Scientist: The target is a phosphoesterase from Bacteroidota: MQIGILSDTHGFLPEDVYNFFKNCDEIWHAGDIGDIKIITNLNKIANTIAVYGNIDNNSIRLKLPDEIFFERNNLKIYLKHTIGYPNKYQNNALSKLIKYKPDIVVTGHSHILQIIYDKKYKWLFINPGAAGIYGPHNKITLVKLTLENAKIINAKIFEKEKTI

The starting nanobody, numbered sequentially, is: QVQLQESGGGLVQAGGSLRLSCAASGSLSGANSVGWYRQAPGKQRELVAHSFGGGFIDYADSVKGRFTISRDNAKNTVYLQMNSLKPEDTAVYYCNAYRASADFPGERYWGQGTQVTVSS

Backbone model:
Amino acid sequence: MQIGILSDTHGFLPEDVYNFFKNCDEIWHAGDIGDIKIITNLNKIANTIAVYGNIDNNSIRLKLPDEIFFERNNLKIYLKHTIGYPNKYQNNALSKLIKYKPDIVVTGHSHILQIIYDKKYKWLFINPGAAGIYGPHNKITLVKLTLENAKIINAKIFEKEKTI
Amino acid sequence: QVQLQESGGGLVQAGGSLRLSCAASGSLSGANSVGWYRQAPGKQRELVAHSFGGGFIDYADSVKGRFTISRDNAKNTVYLQMNSLKPEDTAVYYCNAYRASADFPGERYWGQGTQVTVSS
């Protein structure tokens, strides 16, 4: 199965998602959505699972959870906007992660693209970077993950210079 | 569309117990998570407990060891057993569920809430 992964749209959805995610079975949004219409538009491409982030208003927070534990293709996934990063996880998040033992951890917040296998805890850490134009990042990024037979097959990256 | 209805709230003395129930009109087996939140007057709605797929359960620190969430998918019902109740547990308690389906955008559903009042 193919999965589109993005975060930190901050009210802007780049047109590139329609081509890069067009054959995805599912989309995961790691928060700081900015406008609920972004989720509506992503759902036109594929079923979208989303969490809210720190900039999301009360209307979005009533519609979306802050974190999700779920399974796909016999792999365990944890999705939350803010957890830190390898060797610097937040204590509250780390205690949940150690107990749950996910195969894949997806986060956002930093606007920094990271795809790192965490050897200490044996999970794939993904921050897809920022898909939107608001913030300190220089590039718009998207990730496409391929899962098959209870395995992570590959992760493809879309990058484009952020032009205002 | 899933409709949620809470019951089991009421007035109880400190140190007492209550069991809340949340009946769903649709299947909870398709839900990604089910949970309980609470809201005191003038305060934000806060997490009490989540039950996720795969049997993972999470509690707020303020209720850990005192409250127990459970669910019965055959009965489409979520429970919250509340023991050793304190005056600061006084709030409206809301059941919720999150589900995403192939036909609809993922949304959280909320019940109407049930009042819990803990007297000193």
């Amino acid at each position: 199965m193919q999965i589109g992964i993005l975060s930190d749209t901050h009210g802007f959805l780049p047109e590139d998602v329609y081509n890069f995610f067009k054959n995805c079975d599912e989309i995961w949004h790691a928060g700081d959505i900015g406008d609920i219409k972004i989720i509506t538009n992503l759902n036109k491409i594929a079923n979208t699972i989303a969490v809210y982030g720190n900039i999301d208003n009360n209307s979005i927070r009533l519609k979306l959870p802050d974190e999700i534990f779920f399974e796909r293709n016999n792999l365990k996934i944890y999705l939350k906007h803010t957890i830190g990063y390898p060797n610097k996880y937040q204590n509250n998040a780390l205690s949940k992660l150690i107990k749950y033992k996910p195969d894949i951890v997806v986060t956002g917040h930093s606007h920094i693209l990271q795809i790192i296998y965490d050897k200490k805890y044996k999970w794939l850490f993904i921050n897809p970077g920022a898909a939107g134009i608001y913030g300190p990042h220089n590039k718009i990024t998207l990730v496409k993950l391929t899962l098959e037979n209870a395995k992570i097959i590959n992760a493809k990256i879309f990058e484009k210079e952020k032009t205002i | 569309q899933v409709q949620l209805q809470e019951s089991g709230g009421g007035l109880v003395q400190a140190g007492g117990s209550l069991r809340l129930s949340c009946a769903a009109s649709g299947s909870l087996s398709g839900a990604n998570s089910v949970g309980w939140y609470r809201q005191a007057p003038g305060k934000q709605r806060e997490l009490v407990a989540h039950s996720f797929g795969g049997g993972f359960i999470d509690y707020a620190d303020s209720v850990k060891g005192r409250f127990t969430i459970s669910r019965d998918n055959a009965k489409n019902t979520v429970y919250l057993q509340m023991n050793s109740l304190k005056p600061e547990d006084t709030a409206v308690y809301y059941c919720n569920a999150y589900r995403a389906s192939a036909d609809f955008p993922g949304e959280r559903y909320w019940g109407q809430g049930t009042q819990v009042t803990v007297s000193s």

Colleague: All structures and binding effects here are computed, and only experiments could confirm them.

Scientist: What does Y98L/R108L do in the binder's CDR3?

Colleague: It ranks lower than the start. Y98 originally rests against target P65 and I68, while R108 hydrogen-bonds to the target backbone at R61, K63 and L64. The mutant cannot be placed reliably, and the substitutions' effects cannot be separated.

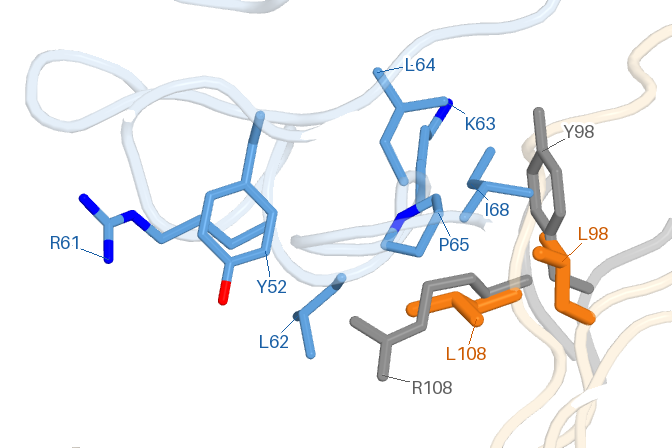
Y98L/R108L near target R61 to P65 and I68, with old side chains gray, new ones orange and target residues blue. Each close-up shows one of several predicted models, with close polar atoms joined by dashes; the description keeps to bonds found in a majority of the models.

Scientist: What about G54T/A100V/G106Q?

Colleague: Predicted binding is greatly improved, making this the current lead. In CDR2, T54 reaches target F69 and Y100, where glycine had no stable contact. In CDR3, V100 stays against target I49, and Q106 hydrogen-bonds to target N47. Binder N32, R45 and F104 also gain contacts. Larger side chains plausibly fill gaps, though none can take sole credit.

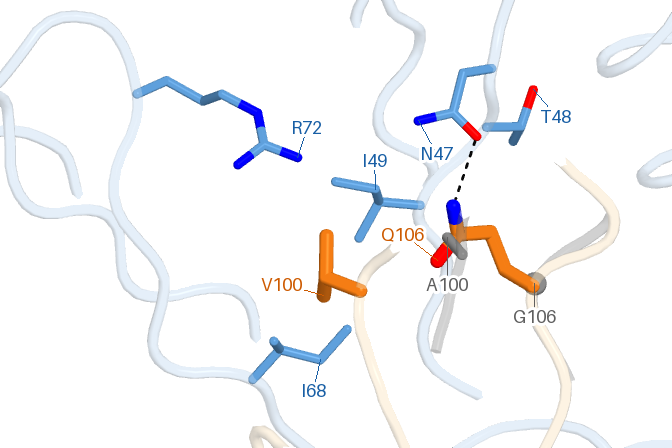
A100V and G106Q beside target N47, I49 and I68.

Scientist: And N32L/Y98F/A102I on that lead?

Colleague: It ranks far lower. In CDR1, leucine cannot reproduce N32's side-chain hydrogen bond to the target F69 backbone, which may contribute. F98 and I102 keep their predecessors' contacts, but binder F52 loses target E67.

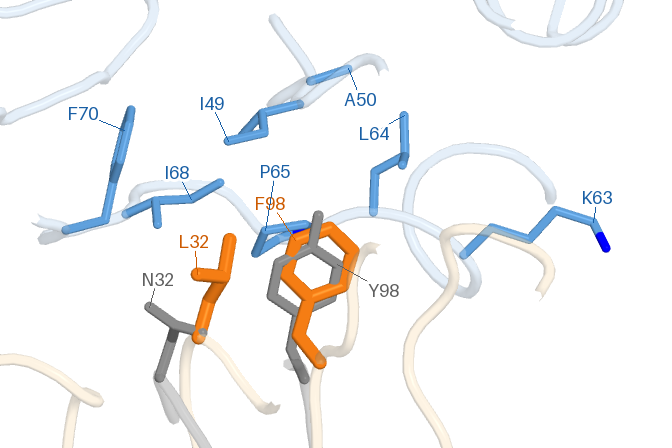
N32L and Y98F near target I49, P65 and I68.

Scientist: How does F56A/Y98H fare?

Colleague: It is inferior by the score. F56 in CDR2 lies against target F69, K96, K99 and Y100, whereas alanine only grazes K99. H98 keeps tyrosine's partners, so lost packing at 56 is a plausible cause.

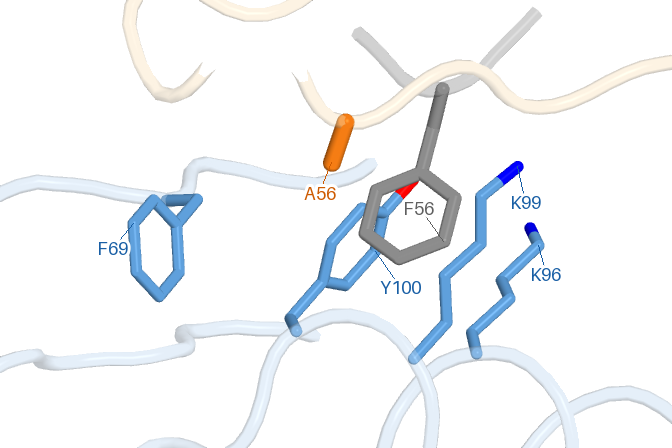
F56A beside target F69, K96, K99 and Y100.

Scientist: What happens with F52P/R108P?

Colleague: Predicted binding is sharply reduced, with no dependable placement. In the lead, F52 of CDR2 contacts target E67 and F69. The prolines remove that aromatic ring and arginine's hydrogen-bond donors, and may distort both loops.

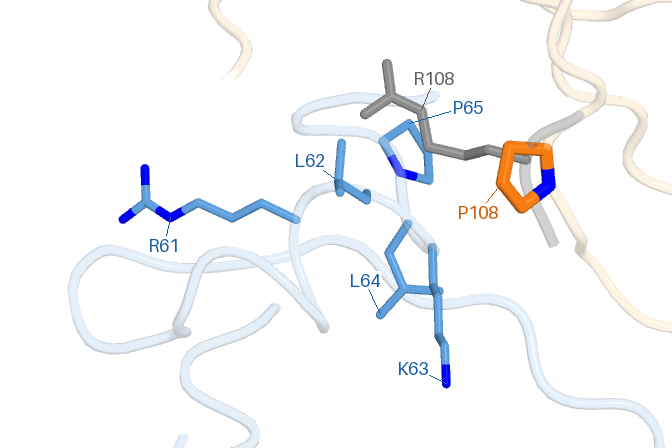
R108P beside target R61 to P65.

Scientist: And H50R/F52L/R108D?

Colleague: This ranks far lower too, and its binding geometry is uncertain. H50 in CDR2 only brushes target D66 in the lead, so disrupting the more engaged F52 and R108 may matter more.

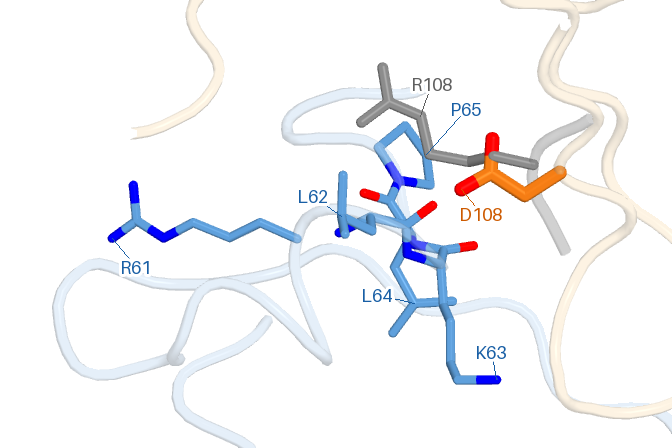
R108D near target R61 to P65, with the mutant laid onto the earlier design's pose.

Scientist: What does R108Y do alone?

Colleague: It ranks lower. Tyrosine lies along target L62, K63 and L64, but the backbone hydrogen bonds disappear. Arginine's flexible reach and donor groups probably suit the carbonyls at this helix end better.

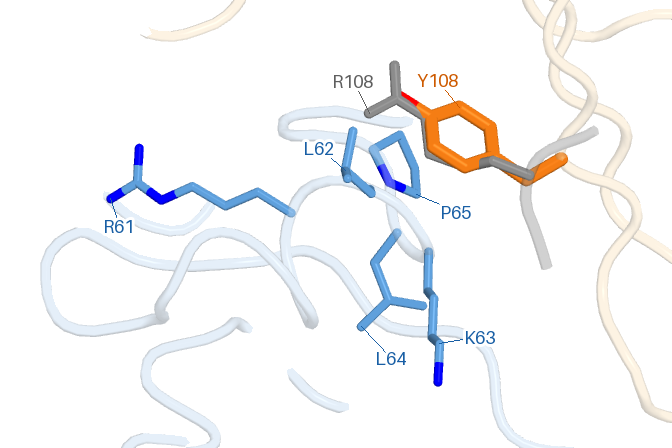
R108Y beside target R61 to P65.

Scientist: How about F56L/A102P?

Colleague: It is superior by the score and becomes the current lead. L56 keeps target F69 and K99 while giving up K96 and Y100. P102 in CDR3, like alanine, hardly reaches target N47. Proline might stiffen the loop, but the contacts do not explain the gain.

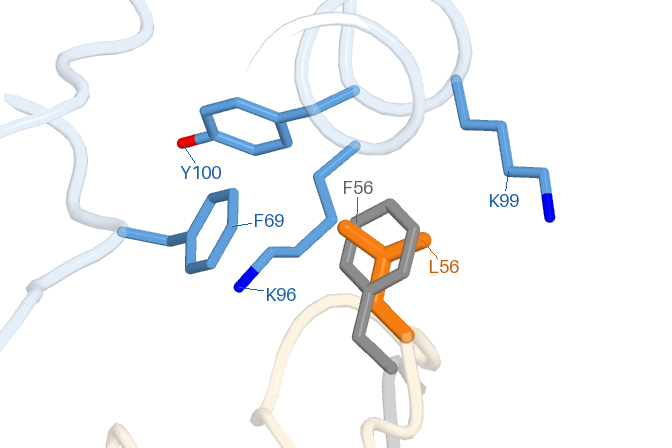
F56L near target F69, K96, K99 and Y100.

Scientist: What comes of T54G/P102G/F104V?

Colleague: Predicted binding is reduced. G54 loses threonine's contacts with target F69 and Y100, and V104 in CDR3 loses phenylalanine's contact with target N43. The glycines may also loosen the loops.

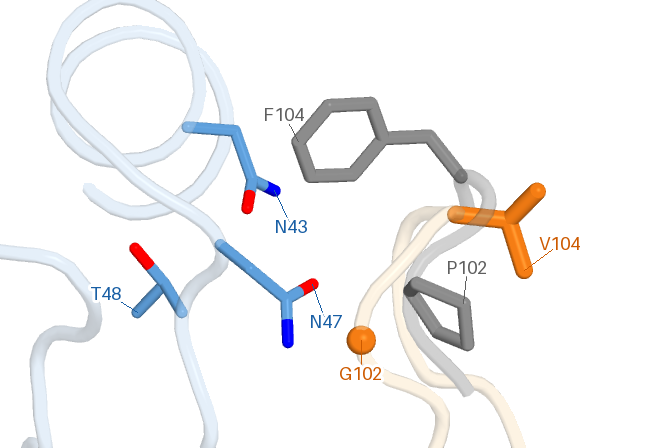
P102G and F104V near target N43, N47 and T48.

Scientist: And Q106M?

Colleague: The mutant ranks lower. It trades a hydrogen bond with target N47 for nonpolar contact with target I49, suggesting that this position prefers a polar side chain.

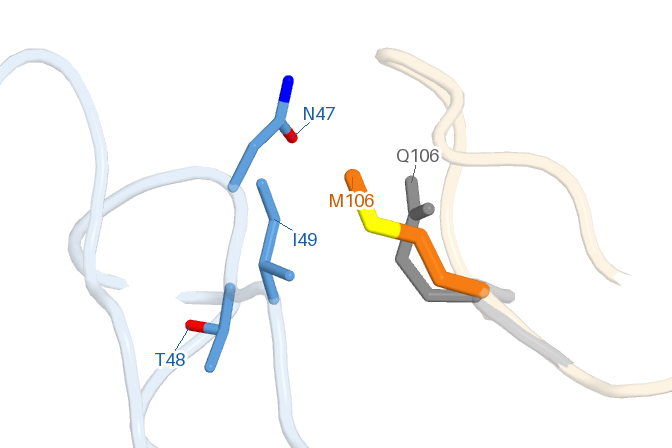
Q106M beside target N47, T48 and I49.

Scientist: Where does N32F/H50D/L56Y land?

Colleague: It ranks far below the lead and has no trustworthy pose. Possible causes include losing N32's hydrogen bond, putting an acid near target D66, and crowding target F69 and K99 with tyrosine.

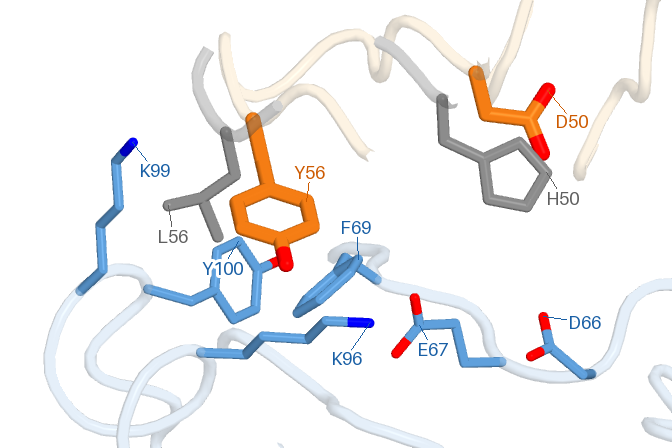
H50D and L56Y near target D66, E67, F69 and K99.

Scientist: What about N32I/F52H?

Colleague: It is far inferior by the score. I32 touches target I68 but lacks the hydrogen bond to the F69 backbone. H52 keeps target F69 and loses E67. Both substitutions may loosen the hold on this strand.

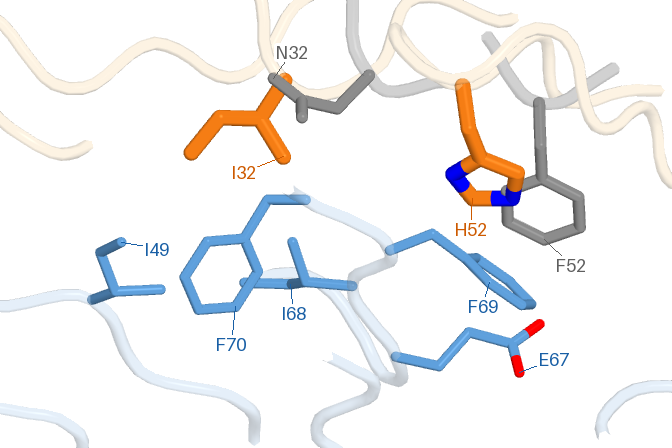
N32I/F52H beside target E67, I68 and F69.

Scientist: How does S101A/F104M compare?

Colleague: It ranks lower. A backbone hydrogen bond to target N47 moves from binder position 101 to 104, and F104's contact with target N43 goes. Binder Q106 changes partners and R108 loses its backbone bond to target K63, suggesting a wider CDR3 shift.

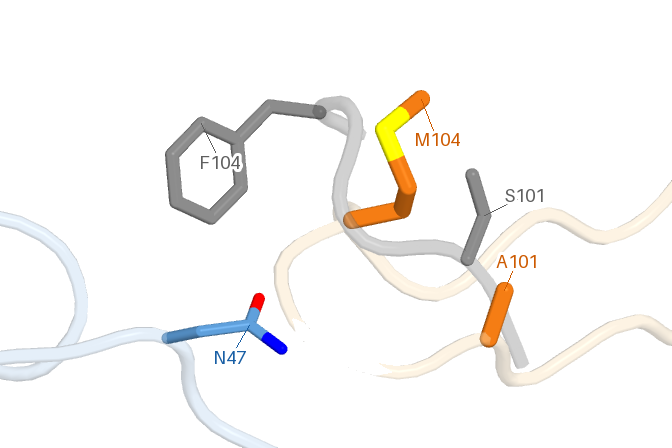
S101A/F104M near target N47, with the old binder laid onto the new pose.

Scientist: And F104H by itself?

Colleague: Predicted binding is again reduced. Histidine leaves target N43 and only skims N47, with similar changes at binder Q106 and R108. The more hydrophobic phenylalanine may support the loop's shape.

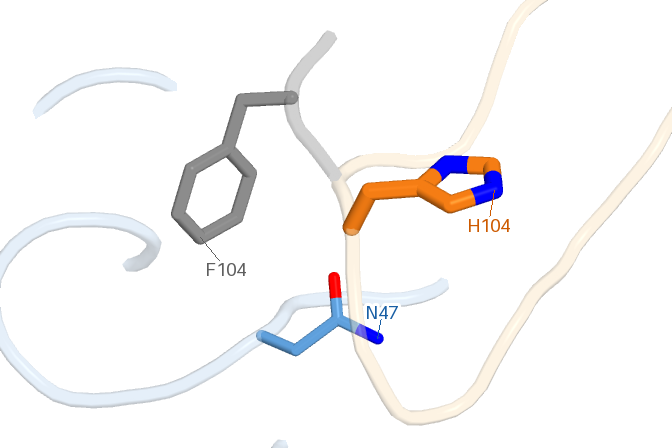
F104H near target N47, with the old binder laid onto the new pose.

Scientist: What does F52L do alone?

Colleague: It ranks far lower. Leucine retains target F69 but loses E67, and a new hydrogen bond from binder H50 to E67 does not compensate. A broad, flat ring seems to fit this strand better than a branched chain.

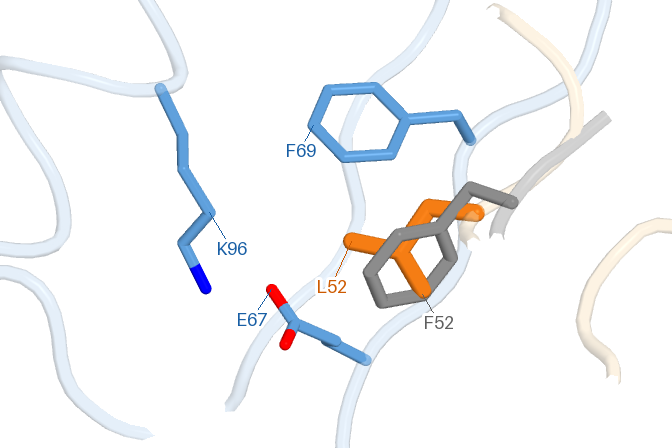
F52L beside target E67, F69 and K96.

Scientist: And F52Y/D58E/Y98F?

Colleague: That mutant is inferior by the score. Y52 keeps target F69 and hydrogen-bonds to E67. E58 in CDR2 preserves aspartate's salt bridge to target K96 and its proximity to the like-charged E67, while F98 keeps tyrosine's partners. Binder F104 and E107 lose contacts, but no clear cause emerges.

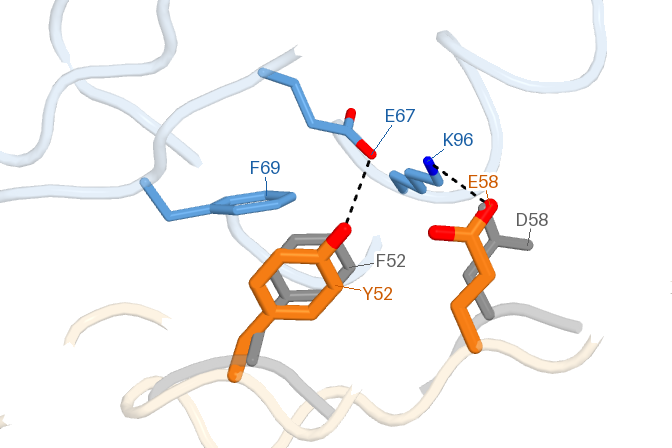
F52Y and D58E near target E67, F69 and K96.

Scientist: What happens with R108G?

Colleague: Predicted binding is reduced. Glycine gives up the hydrogen bonds to target R61 and K63 and nearly all the packing along K63 to P65. As with tyrosine, lost backbone bonding is a likely reason.

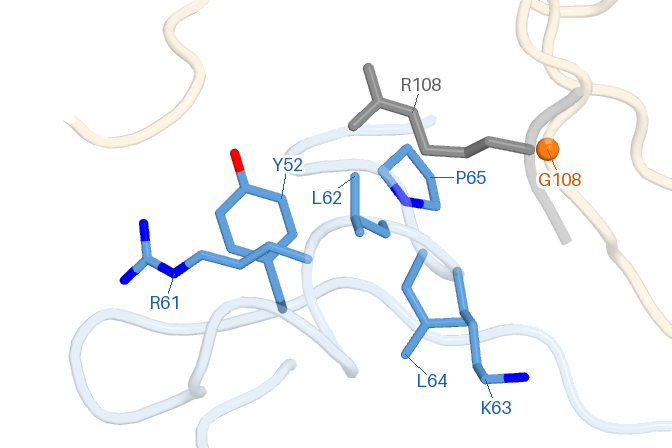
R108G near target Y52 and R61 to P65.

Scientist: And Y98L alone?

Colleague: It ranks higher and becomes the current lead. Leucine keeps target P65 and releases I68, which binder V100 picks up. Binder P102 reaches target R72, and Q106 switches its hydrogen bond from target N47 to the A50 backbone. The smaller residue may let CDR3 settle differently, although binder F104 and E107 lose contacts. This suggests R108L hurt the earlier Y98L/R108L mutant, though the backgrounds differ.

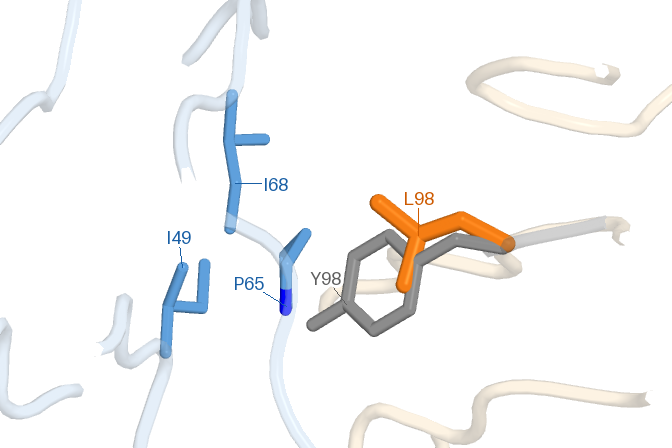
Y98L beside target I49, P65 and I68.

Scientist: Which design is best overall?

Colleague: The one carrying G54T/F56L/Y98L/A100V/A102P/G106Q, which ranks far higher than the start and has a confidently predicted interface: QVQLQESGGGLVQAGGSLRLSCAASGSLSGANSVGWYRQAPGKQRELVAHSFGTGLIDYADSVKGRFTISRDNAKNTVYLQMNSLKPEDTAVYYCNALRVSPDFPQERYWGQGTQVTVSS

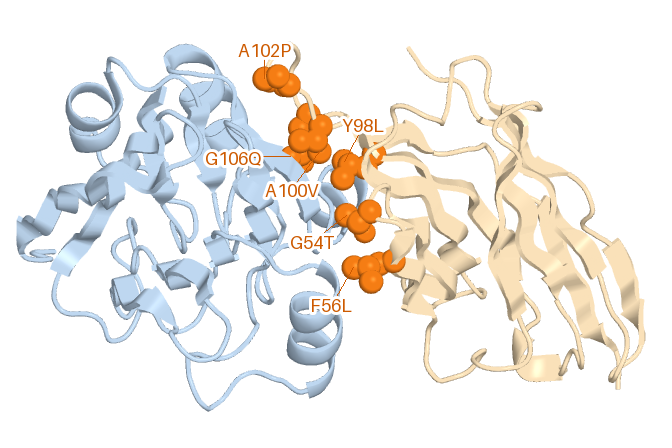
The whole final complex, with the target pale blue, the binder pale orange and side chains that differ from the start as orange spheres.

Scientist: So what does this target want from a binder?

Colleague: Along the target's E67 to F69 strand, the predictions favor phenylalanine at binder position 52 and probably a hydrogen-bonding asparagine at 32. Binder T54 and L56 add packing around target F69, though both arrive with other substitutions, and D58 pairs with target K96. At the target's R61 to L64 stretch, they favor arginine at binder 108 for backbone hydrogen bonds, with framework R45 and W110 against target L62.

Elsewhere in CDR3, the favored design has aliphatic L98 and V100 over target P65, I49 and I68, together with binder S101, P102, a polar Q106 and F104, whose role may be indirect. The predictions argue against replacing F52 or R108, putting histidine at 104, or making 106 nonpolar. Hydrophobic residues at 32 also look unfavorable, though that evidence comes only from combined substitutions.